The site on this bacterial M67 family peptidase posed a problem of mixed chemistry. Aliphatic and aromatic side chains from helices, strands and loops lay alongside a glutamate, a glutamine and histidines, so a nanobody had to cover nonpolar surface while accommodating polar groups. All structures and effects on binding described here were computed, and none was measured.

Target sequence: MKNETLTLAAHLIEAMIEHARNELPNECCGVLIGRYGVFERAIPITSIHPSPDSYFMSPEEQIEIFTELGKSGESFLGIYHSHPDGPAFPSGMDLKLAFHPEAVYLIISLKDRNHPEVRAYRIERENLSEILINTTAG

Starting nanobody, numbered sequentially along its chain: QVQLVESGGGLVQPRGSLRLSCAASGFTEFFLAMSWYRQAPGKEREMVSTIFIDDGRTNYSDSVKGRFTISRDNAKNTVYLHMNSLKPEDTAVYYCNALLNFYFPWGQGTQVTVSS

Backbone model:
């Protein structure tokens, strides 16, 4: 938990917030990928069965991305989703669906539409720890 | 955790039929798709068929279209691969796979051998 920091370029955070806004009133979702632990791209994924309090990443898009990562050598680094009306904190369901202890789970809250809140977490079983985001120009 | 157990493999004559089963447990209510893949000796693992849980839509590789059918038990914990008109080229280890939140667990596989 304590003292973990990740570095994200501002344009990635901005893209994820824009995606979250464009999907209102529903949750958005997507994945973060990169190389050598460096976050390079935020890939939006269609949520099937759109809902303001849940998301379901398109299985076709997941398979497509997984296949591309296998060919390119890029790495899956994290999952992001939004909470249109809730805090930037994992729900009980988010904890159950966190199958990747090495991944970053990033949550964008639009509870205050004018002041989006973005937070990041490691999740392993029932152990939740927050990761502090260091935003860089870009 | 997710467990996938394949069964039903064996030795079969050309033009024969076989049914594979994949029994799933753990987090099955969150599955988005289930698939069959196969890997013949010296070849890469290839997709055979997928069933999408949300709408029951199915997809098949060209090499098996019209011969194989994927189906899912209404209890939602088992998928089947019905293989008809089997050819020696279908000889492979067949693997079951599930898709959740960017998590792709695999079974251990079941051998299918079509005698030449």
């Amino acid at each position: 938990m304590k003292n973990e920091t990740l570095t994200l370029a501002a344009h990635l955070i901005e893209a994820m917030i824009e995606h979250a806004r464009n999907e209102l009133p529903n949750e958005c979702c997507g994945v973060l990928i990169g190389r050598y632990g460096v976050f390079e791209r935020a890939i939006p994924i269609t949520s099937i069965h759109p809902s303001p309090d849940s998301y379901f990443m398109s299985p076709e898009e997941q398979i497509e991305i997984f296949t591309e990562l296998g060919k390119s050598g890029e790495s899956f680094l994290g999952i992001y989703h939004s909470h249109p009306d809730g805090p930037a904190f994992p729900s009980g369901m988010d904890l159950k669906l966190a199958f990747h202890p090495e991944a970053v789970y990033l949550i964008i809250s639009l509870k205050d539409r004018n002041h989006p809140e973005v937070r990041a977490y490691r999740i392993e079983r029932e152990n939740l720890s927050e990761i502090l985001i260091n935003t860089t120009a870009g | 955790q997710v467990q996938l157990v394949e069964s039903g493999g064996g030795l079969v004559q050309p033009r024969g039929s076989l049914r594979l089963s994949c029994a799933a447990s753990g987090f099955t209510e969150f599955f988005l798709a289930m698939s069959w893949y196969r890997q013949a000796p010296g070849k890469e693992r290839e997709m055979v068929s997928t069933i999408f849980i949300d709408d029951g839509r199915t997809n098949y590789s060209d090499s098996v279209k019209g011969r194989f059918t994927i189906s899912r038990d209404n209890a939602k914990n088992t998928v089947y691969l019905h293989m008809n008109s089997l050819k020696p080229e279908d000889t492979a280890v067949y693997y079951c796979n599930a898709l959740l939140n960017f998590y792709f667990p695999w079974g251990q596989g079941t051998q299918v051998t079509v005698s030449s």

In the starting model, the nanobody's CDR3 lay against the target helix bearing Q62, I63 and F66 and reached target F99 and H100. CDR1 and CDR2 met around target P59, and binder R57 formed a salt bridge with target E60. Each step was made on the best design so far and compared with it.

## Step 1: Position 33

The CDR1 substitution A33->Y was computed to be unfavorable and was dropped. Alanine had only grazed target P59, whereas tyrosine lay against P59 and I63. Elsewhere, contacts were both gained and lost, notably in CDR3, suggesting that the added bulk disturbed that loop's fit.

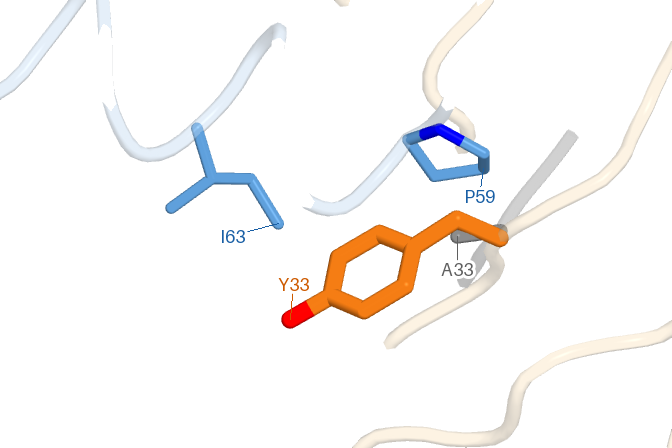
A33->Y beside target P59 and I63, with the old side chain in gray, the new one in orange and target residues in blue. Here and below, any dashes link polar atoms that lie close in one sampled model; some don't hold up in repeat predictions, and the text doesn't count them.

## Step 2: Positions 102 and 103

With F102->S and Y103->L in CDR3, predicted affinity decreased sharply, and neither was kept. F102 had nestled among target V31, Q62, I65, F66, L69 and F76; serine retained only a backbone hydrogen bond to Q62. The pose shifted, and L103 met target F66 and F76 instead of F99. Lost hydrophobic burial was a plausible cause, though the substitutions were not tested separately.

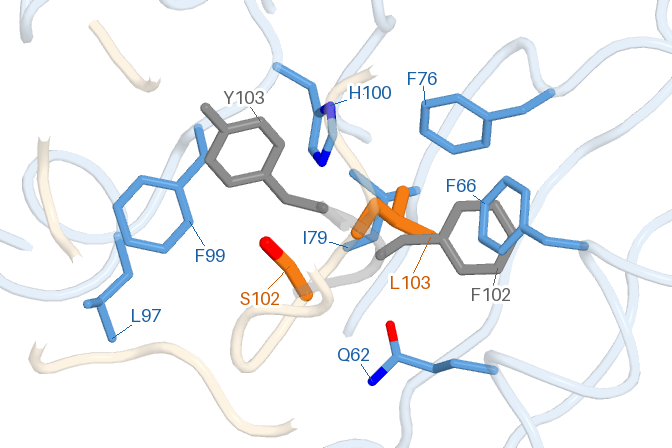
F102->S and Y103->L among target residues including Q62, F66, F76 and H100.

## Step 3: Position 99

L99->Y in CDR3 left predicted affinity about the same, so leucine stayed. Leucine had touched target P59, Q62 and I63, while tyrosine reached only I63. New CDR1 contacts with target M57, P59 and L97 may have offset the losses.

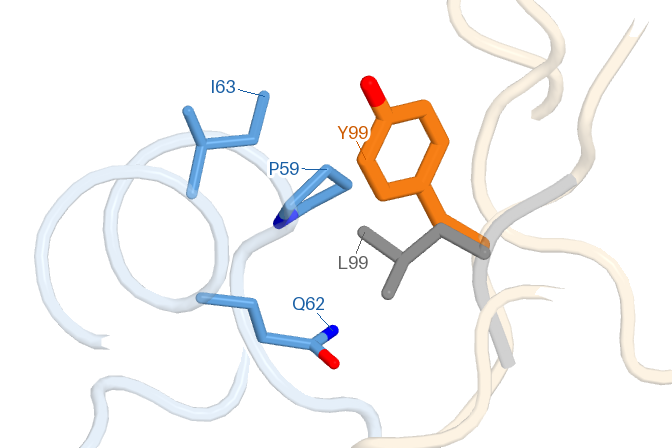
L99->Y with target P59, Q62 and I63.

## Step 4: Position 52

F52->Y in CDR2 was computed to be neutral and was not adopted. Either ring rested on target P59 and E60, and the added hydroxyl gained no hydrogen bond to the target.

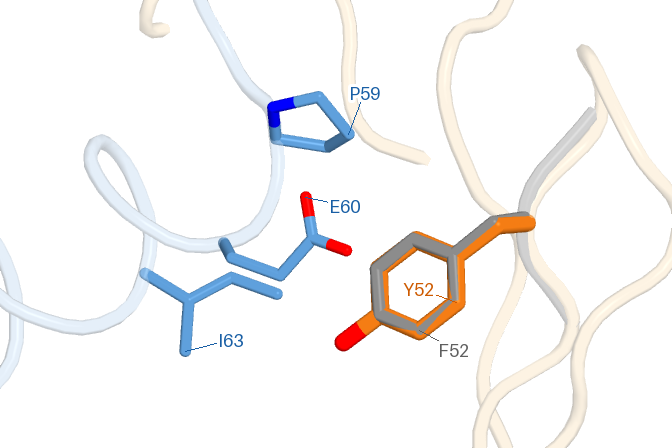
F52->Y near target P59, E60 and I63.

## Step 5: Position 54

D54->L in CDR2 made the nanobody more likely to bind, by the model, and was carried forward. Aspartate had pressed against target I48, whereas leucine only brushed I48 and H49. Binder N101 also gained a hydrogen bond to the backbone of target L97. The benefit may have come from removing a charge, costly to strip of water, from beside a nonpolar side chain.

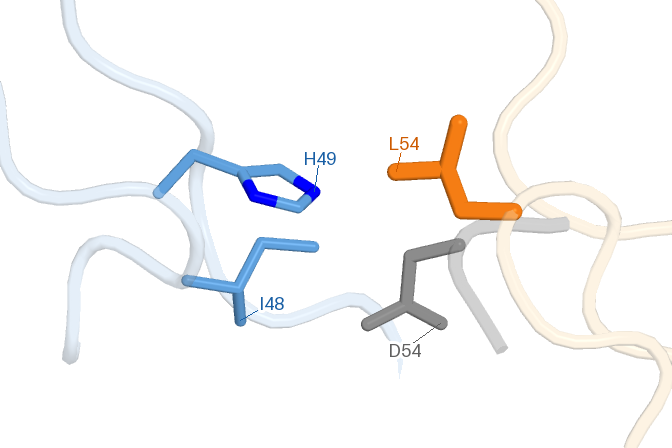
D54->L next to target I48 and H49.

## Step 6: Position 101

After N101->T in CDR3, predicted affinity decreased, and asparagine was retained. It had hydrogen-bonded to target Y55 and the L97 backbone and had touched target F99. Threonine contacted only target M57, its shorter, branched side chain apparently unable to reach the same partners.

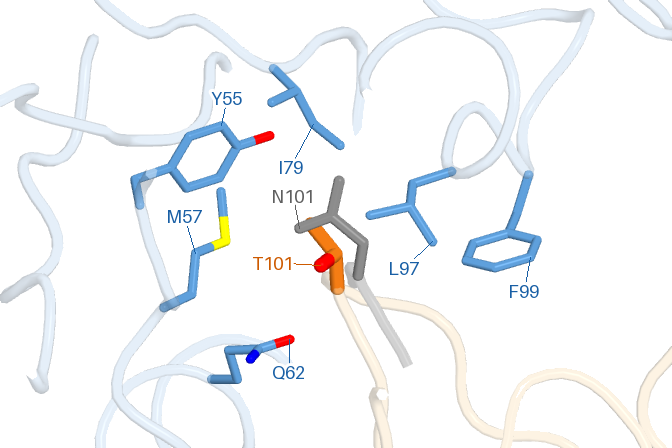
N101->T amid target residues including Y55, M57, L97 and F99.

## Step 7: Positions 99 and 104

The CDR3 pair L99->F and F104->S was computed to be strongly unfavorable and was discarded. Binder F104 had covered target Q62, I63 and F66, while serine made no lasting contact. The new phenylalanine at 99 touched those same residues but gave up target P59. It seemingly could not replace the lost ring, although neither substitution was isolated.

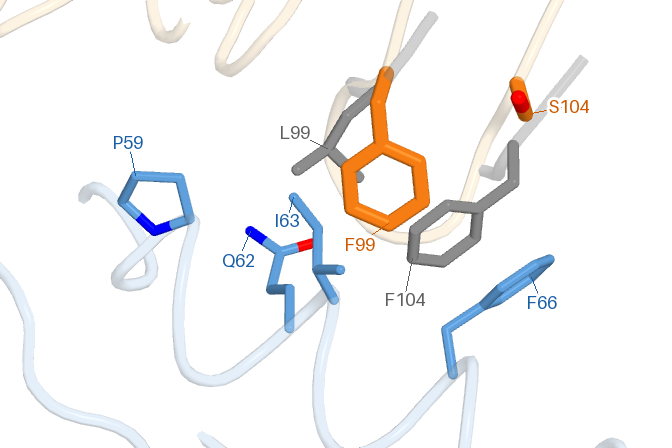
L99->F and F104->S with target P59, Q62, I63 and F66.

## Step 8: Position 103

Y103->R in CDR3 left the design far less likely to bind, by the model, and was rejected. Tyrosine had lain against target F99 and H100, and arginine kept only H100. Binder F27 also lost target F99, and binder F30 lost target M93 and L97. The aromatic ring probably suited this largely nonpolar patch better than a flexible, charged chain.

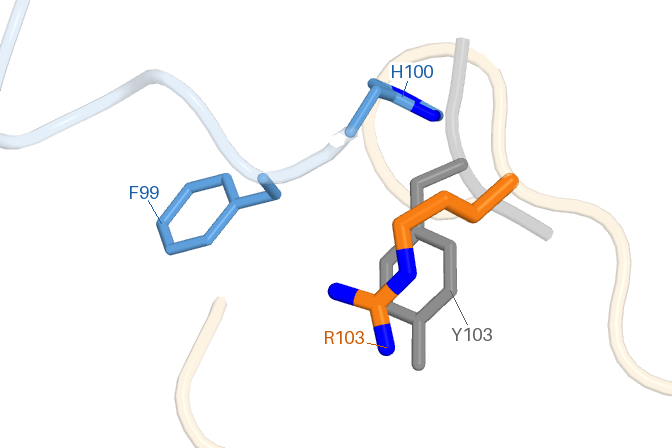
Y103->R beside target F99 and H100.

## Step 9: Position 32

L32->F in CDR1 brought a large decrease in predicted affinity and was not kept. Leucine had touched target P59; phenylalanine added target F56 and M57, while binder N101 lost its hydrogen bond to the target L97 backbone. Crowding was a possible cause, but the contacts did not explain so large a penalty.

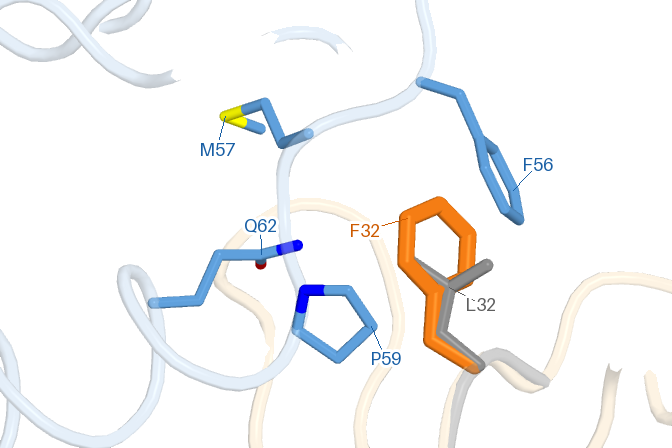
L32->F with target F56, M57, P59 and Q62.

## Step 10: Position 28

T28->I in CDR1 was computed to be favorable and joined L54 in the best design so far. Neither threonine nor isoleucine made a persistent contact with the target. Binder L32 and L54 both gained contact with target F56, so the effect may have been indirect, through loop conformation.

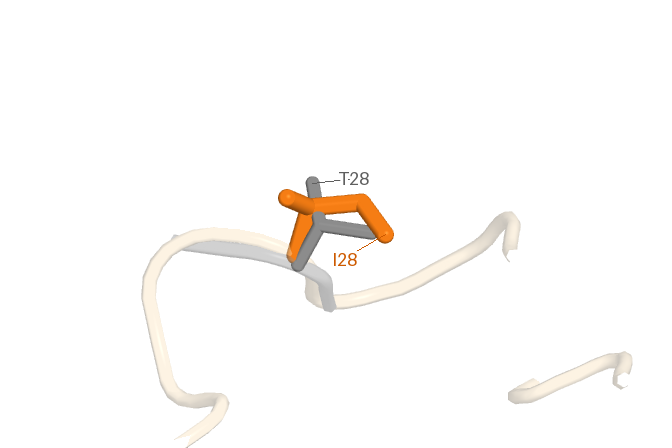
T28->I, with no target residue near enough to be drawn.

## Step 11: Positions 100 and 104

With L100->I and F104->R in CDR3, the nanobody was about as likely to bind, by the model, and the pair was set aside. Isoleucine preserved leucine's contact with target F99 and added a backbone hydrogen bond to target Q62. Arginine stayed on target F66 but lost Q62 and I63. Gains and losses may have balanced.

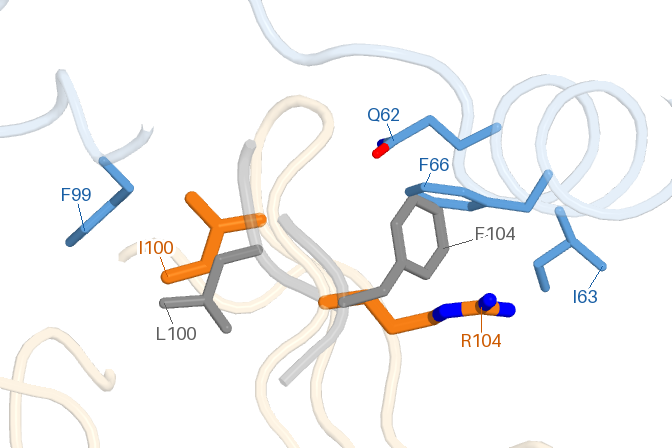
L100->I and F104->R with target Q62, I63, F66 and F99.

## Step 12: Position 54

L54->I produced no appreciable change in predicted affinity, and leucine remained. Both isomers touched target F56, suggesting that the position of the branch mattered little here.

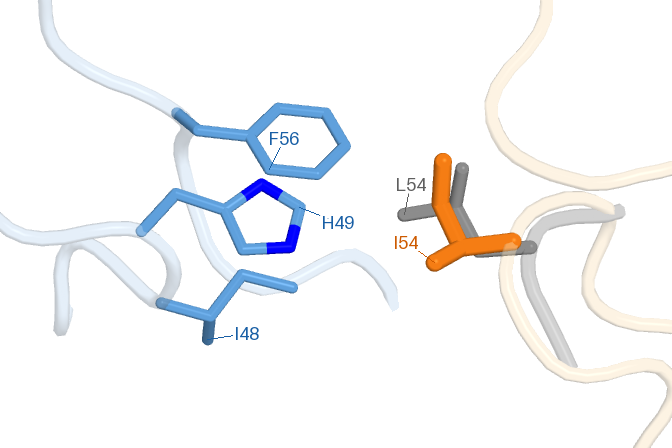
L54->I near target I48, H49 and F56.

## Step 13: Positions 32 and 52

When L32->Q and F52->Y were made together, predicted affinity increased, and both were carried forward. Glutamine kept leucine's contacts with target F56 and P59 and added a hydrogen bond to target Q62. Tyrosine, like phenylalanine, covered target P59, E60 and I63. Because F52->Y alone had been neutral in an earlier background, the new hydrogen bond was the likelier explanation, though L32->Q was never tested alone.

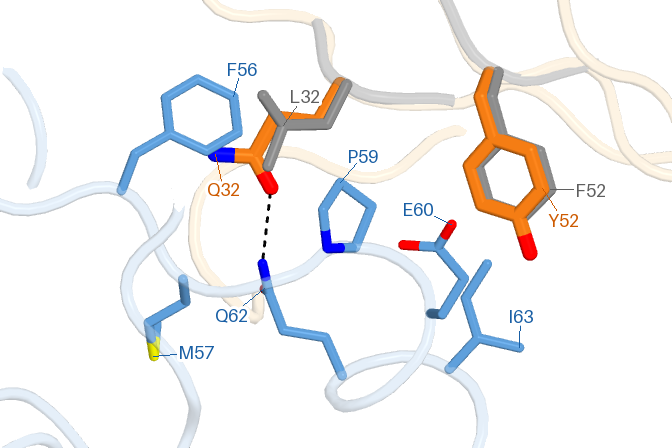
L32->Q and F52->Y among target residues including F56, P59, E60 and Q62.

## Step 14: Position 52

Y52->G was computed to be highly unfavorable, so tyrosine stayed. Without a side chain, the position lost its hold on target P59, E60 and I63, and binder L99 also lost I63. Uncovering this end of the helix probably accounted for the penalty, and glycine may also have loosened CDR2.

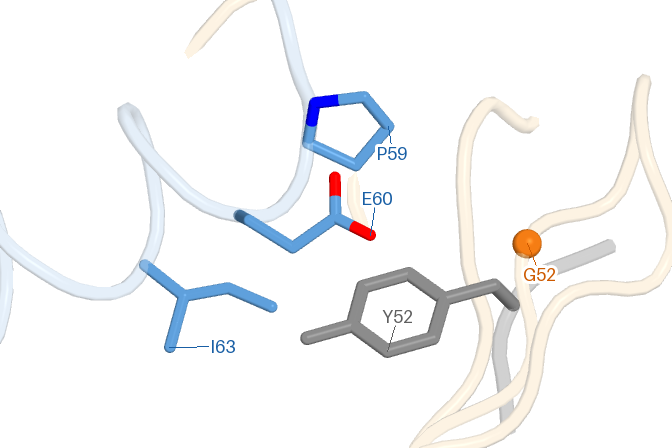
Y52->G beside target P59, E60 and I63.

## Step 15: Positions 52 and 101

Combining Y52->F with N101->L made the design less likely to bind, by the model, and neither was adopted. The contacts at 52 were unchanged. Leucine touched target Y55, M57, I79 and F99 and made a backbone hydrogen bond to target H100, but asparagine's bonds to Y55 and the L97 backbone were gone. Given steps 4 and 6, losing the amide was the more plausible cause.

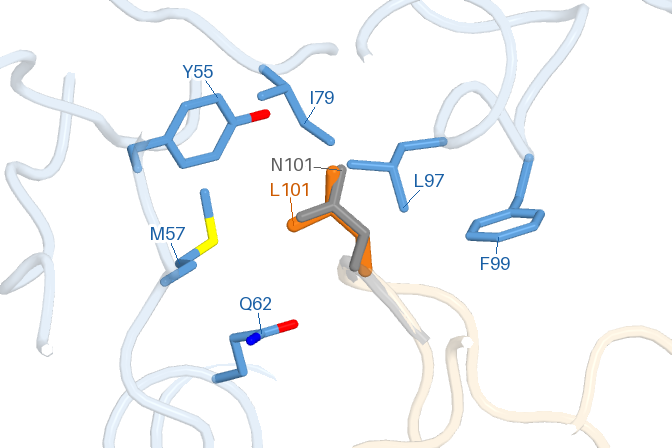
N101->L amid target residues including Y55, M57, I79 and L97.

## Step 16: Position 54

L54->F was computed to be roughly neutral and was not retained. Leucine had touched target H49, and phenylalanine reached I48 as well. The similar results for leucine, isoleucine and phenylalanine suggested that losing aspartate had mattered more than the shape of its replacement.

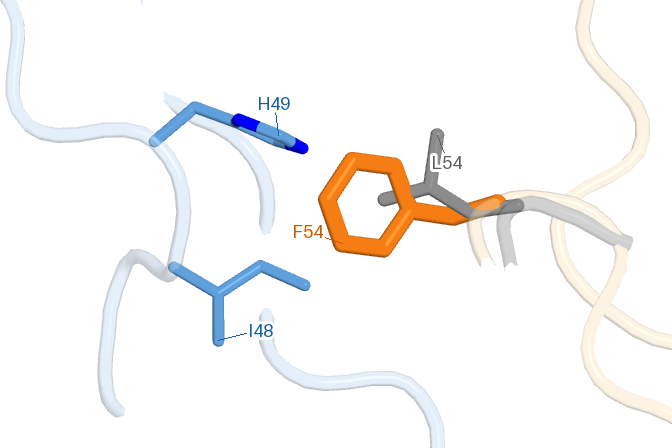
L54->F next to target I48 and H49.

## Step 17: Position 52

Y52->V decreased predicted affinity and was dropped. Valine held target P59 but lacked tyrosine's reach to E60 and I63. Its penalty was smaller than glycine's, consistent with a benefit from covering more of this surface.

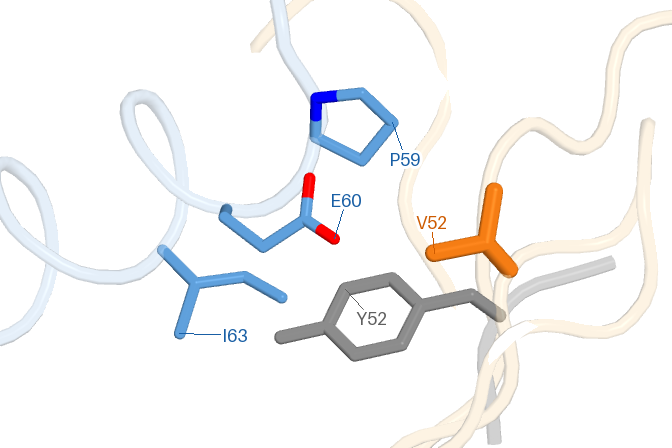
Y52->V with target P59, E60 and I63.

## The final design

The best design overall came from step 13 and carried T28->I, L32->Q, F52->Y and D54->L. By the model, it was far more likely to bind than the starting nanobody, and its interface was predicted with confidence.

Final sequence: QVQLVESGGGLVQPRGSLRLSCAASGFIEFFQAMSWYRQAPGKEREMVSTIYILDGRTNYSDSVKGRFTISRDNAKNTVYLHMNSLKPEDTAVYYCNALLNFYFPWGQGTQVTVSS

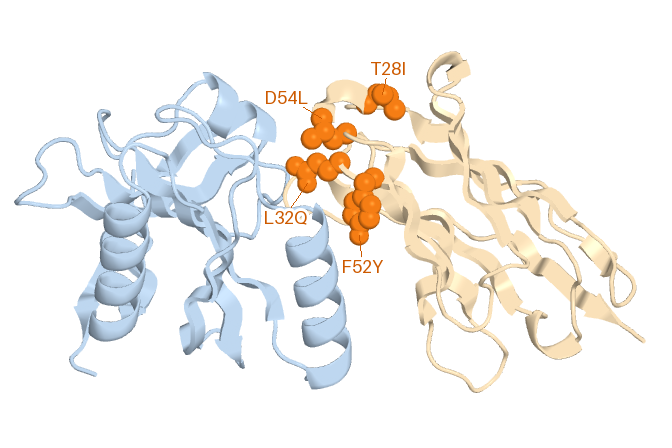
The whole final complex, with the target in pale blue, the binder in pale orange and the side chains that differ from the start as orange spheres.

The predictions favored a binder with aromatic side chains at the main contacts: F102 in the hydrophobic cluster of target V31, I65, L69 and F76, Y103 against target F99 and H100, and tyrosine or phenylalanine at 52 over target P59, E60 and I63. Binder L99 and F104 covered the helix around target I63 with some latitude, since tyrosine was tolerated at 99, as was arginine at 104 alongside L100->I.

Where the target offered polar partners, the predictions favored amides: binder Q32 for target Q62, and binder N101 for target Y55 and the L97 backbone. At the periphery they preferred a nonpolar residue to aspartate at 54, and isoleucine to threonine at 28. They argued against large rings at 32 and 33, even when these added contacts, and against small residues at 52, arginine at 103, and the paired substitutions that put serine at 102 or 104.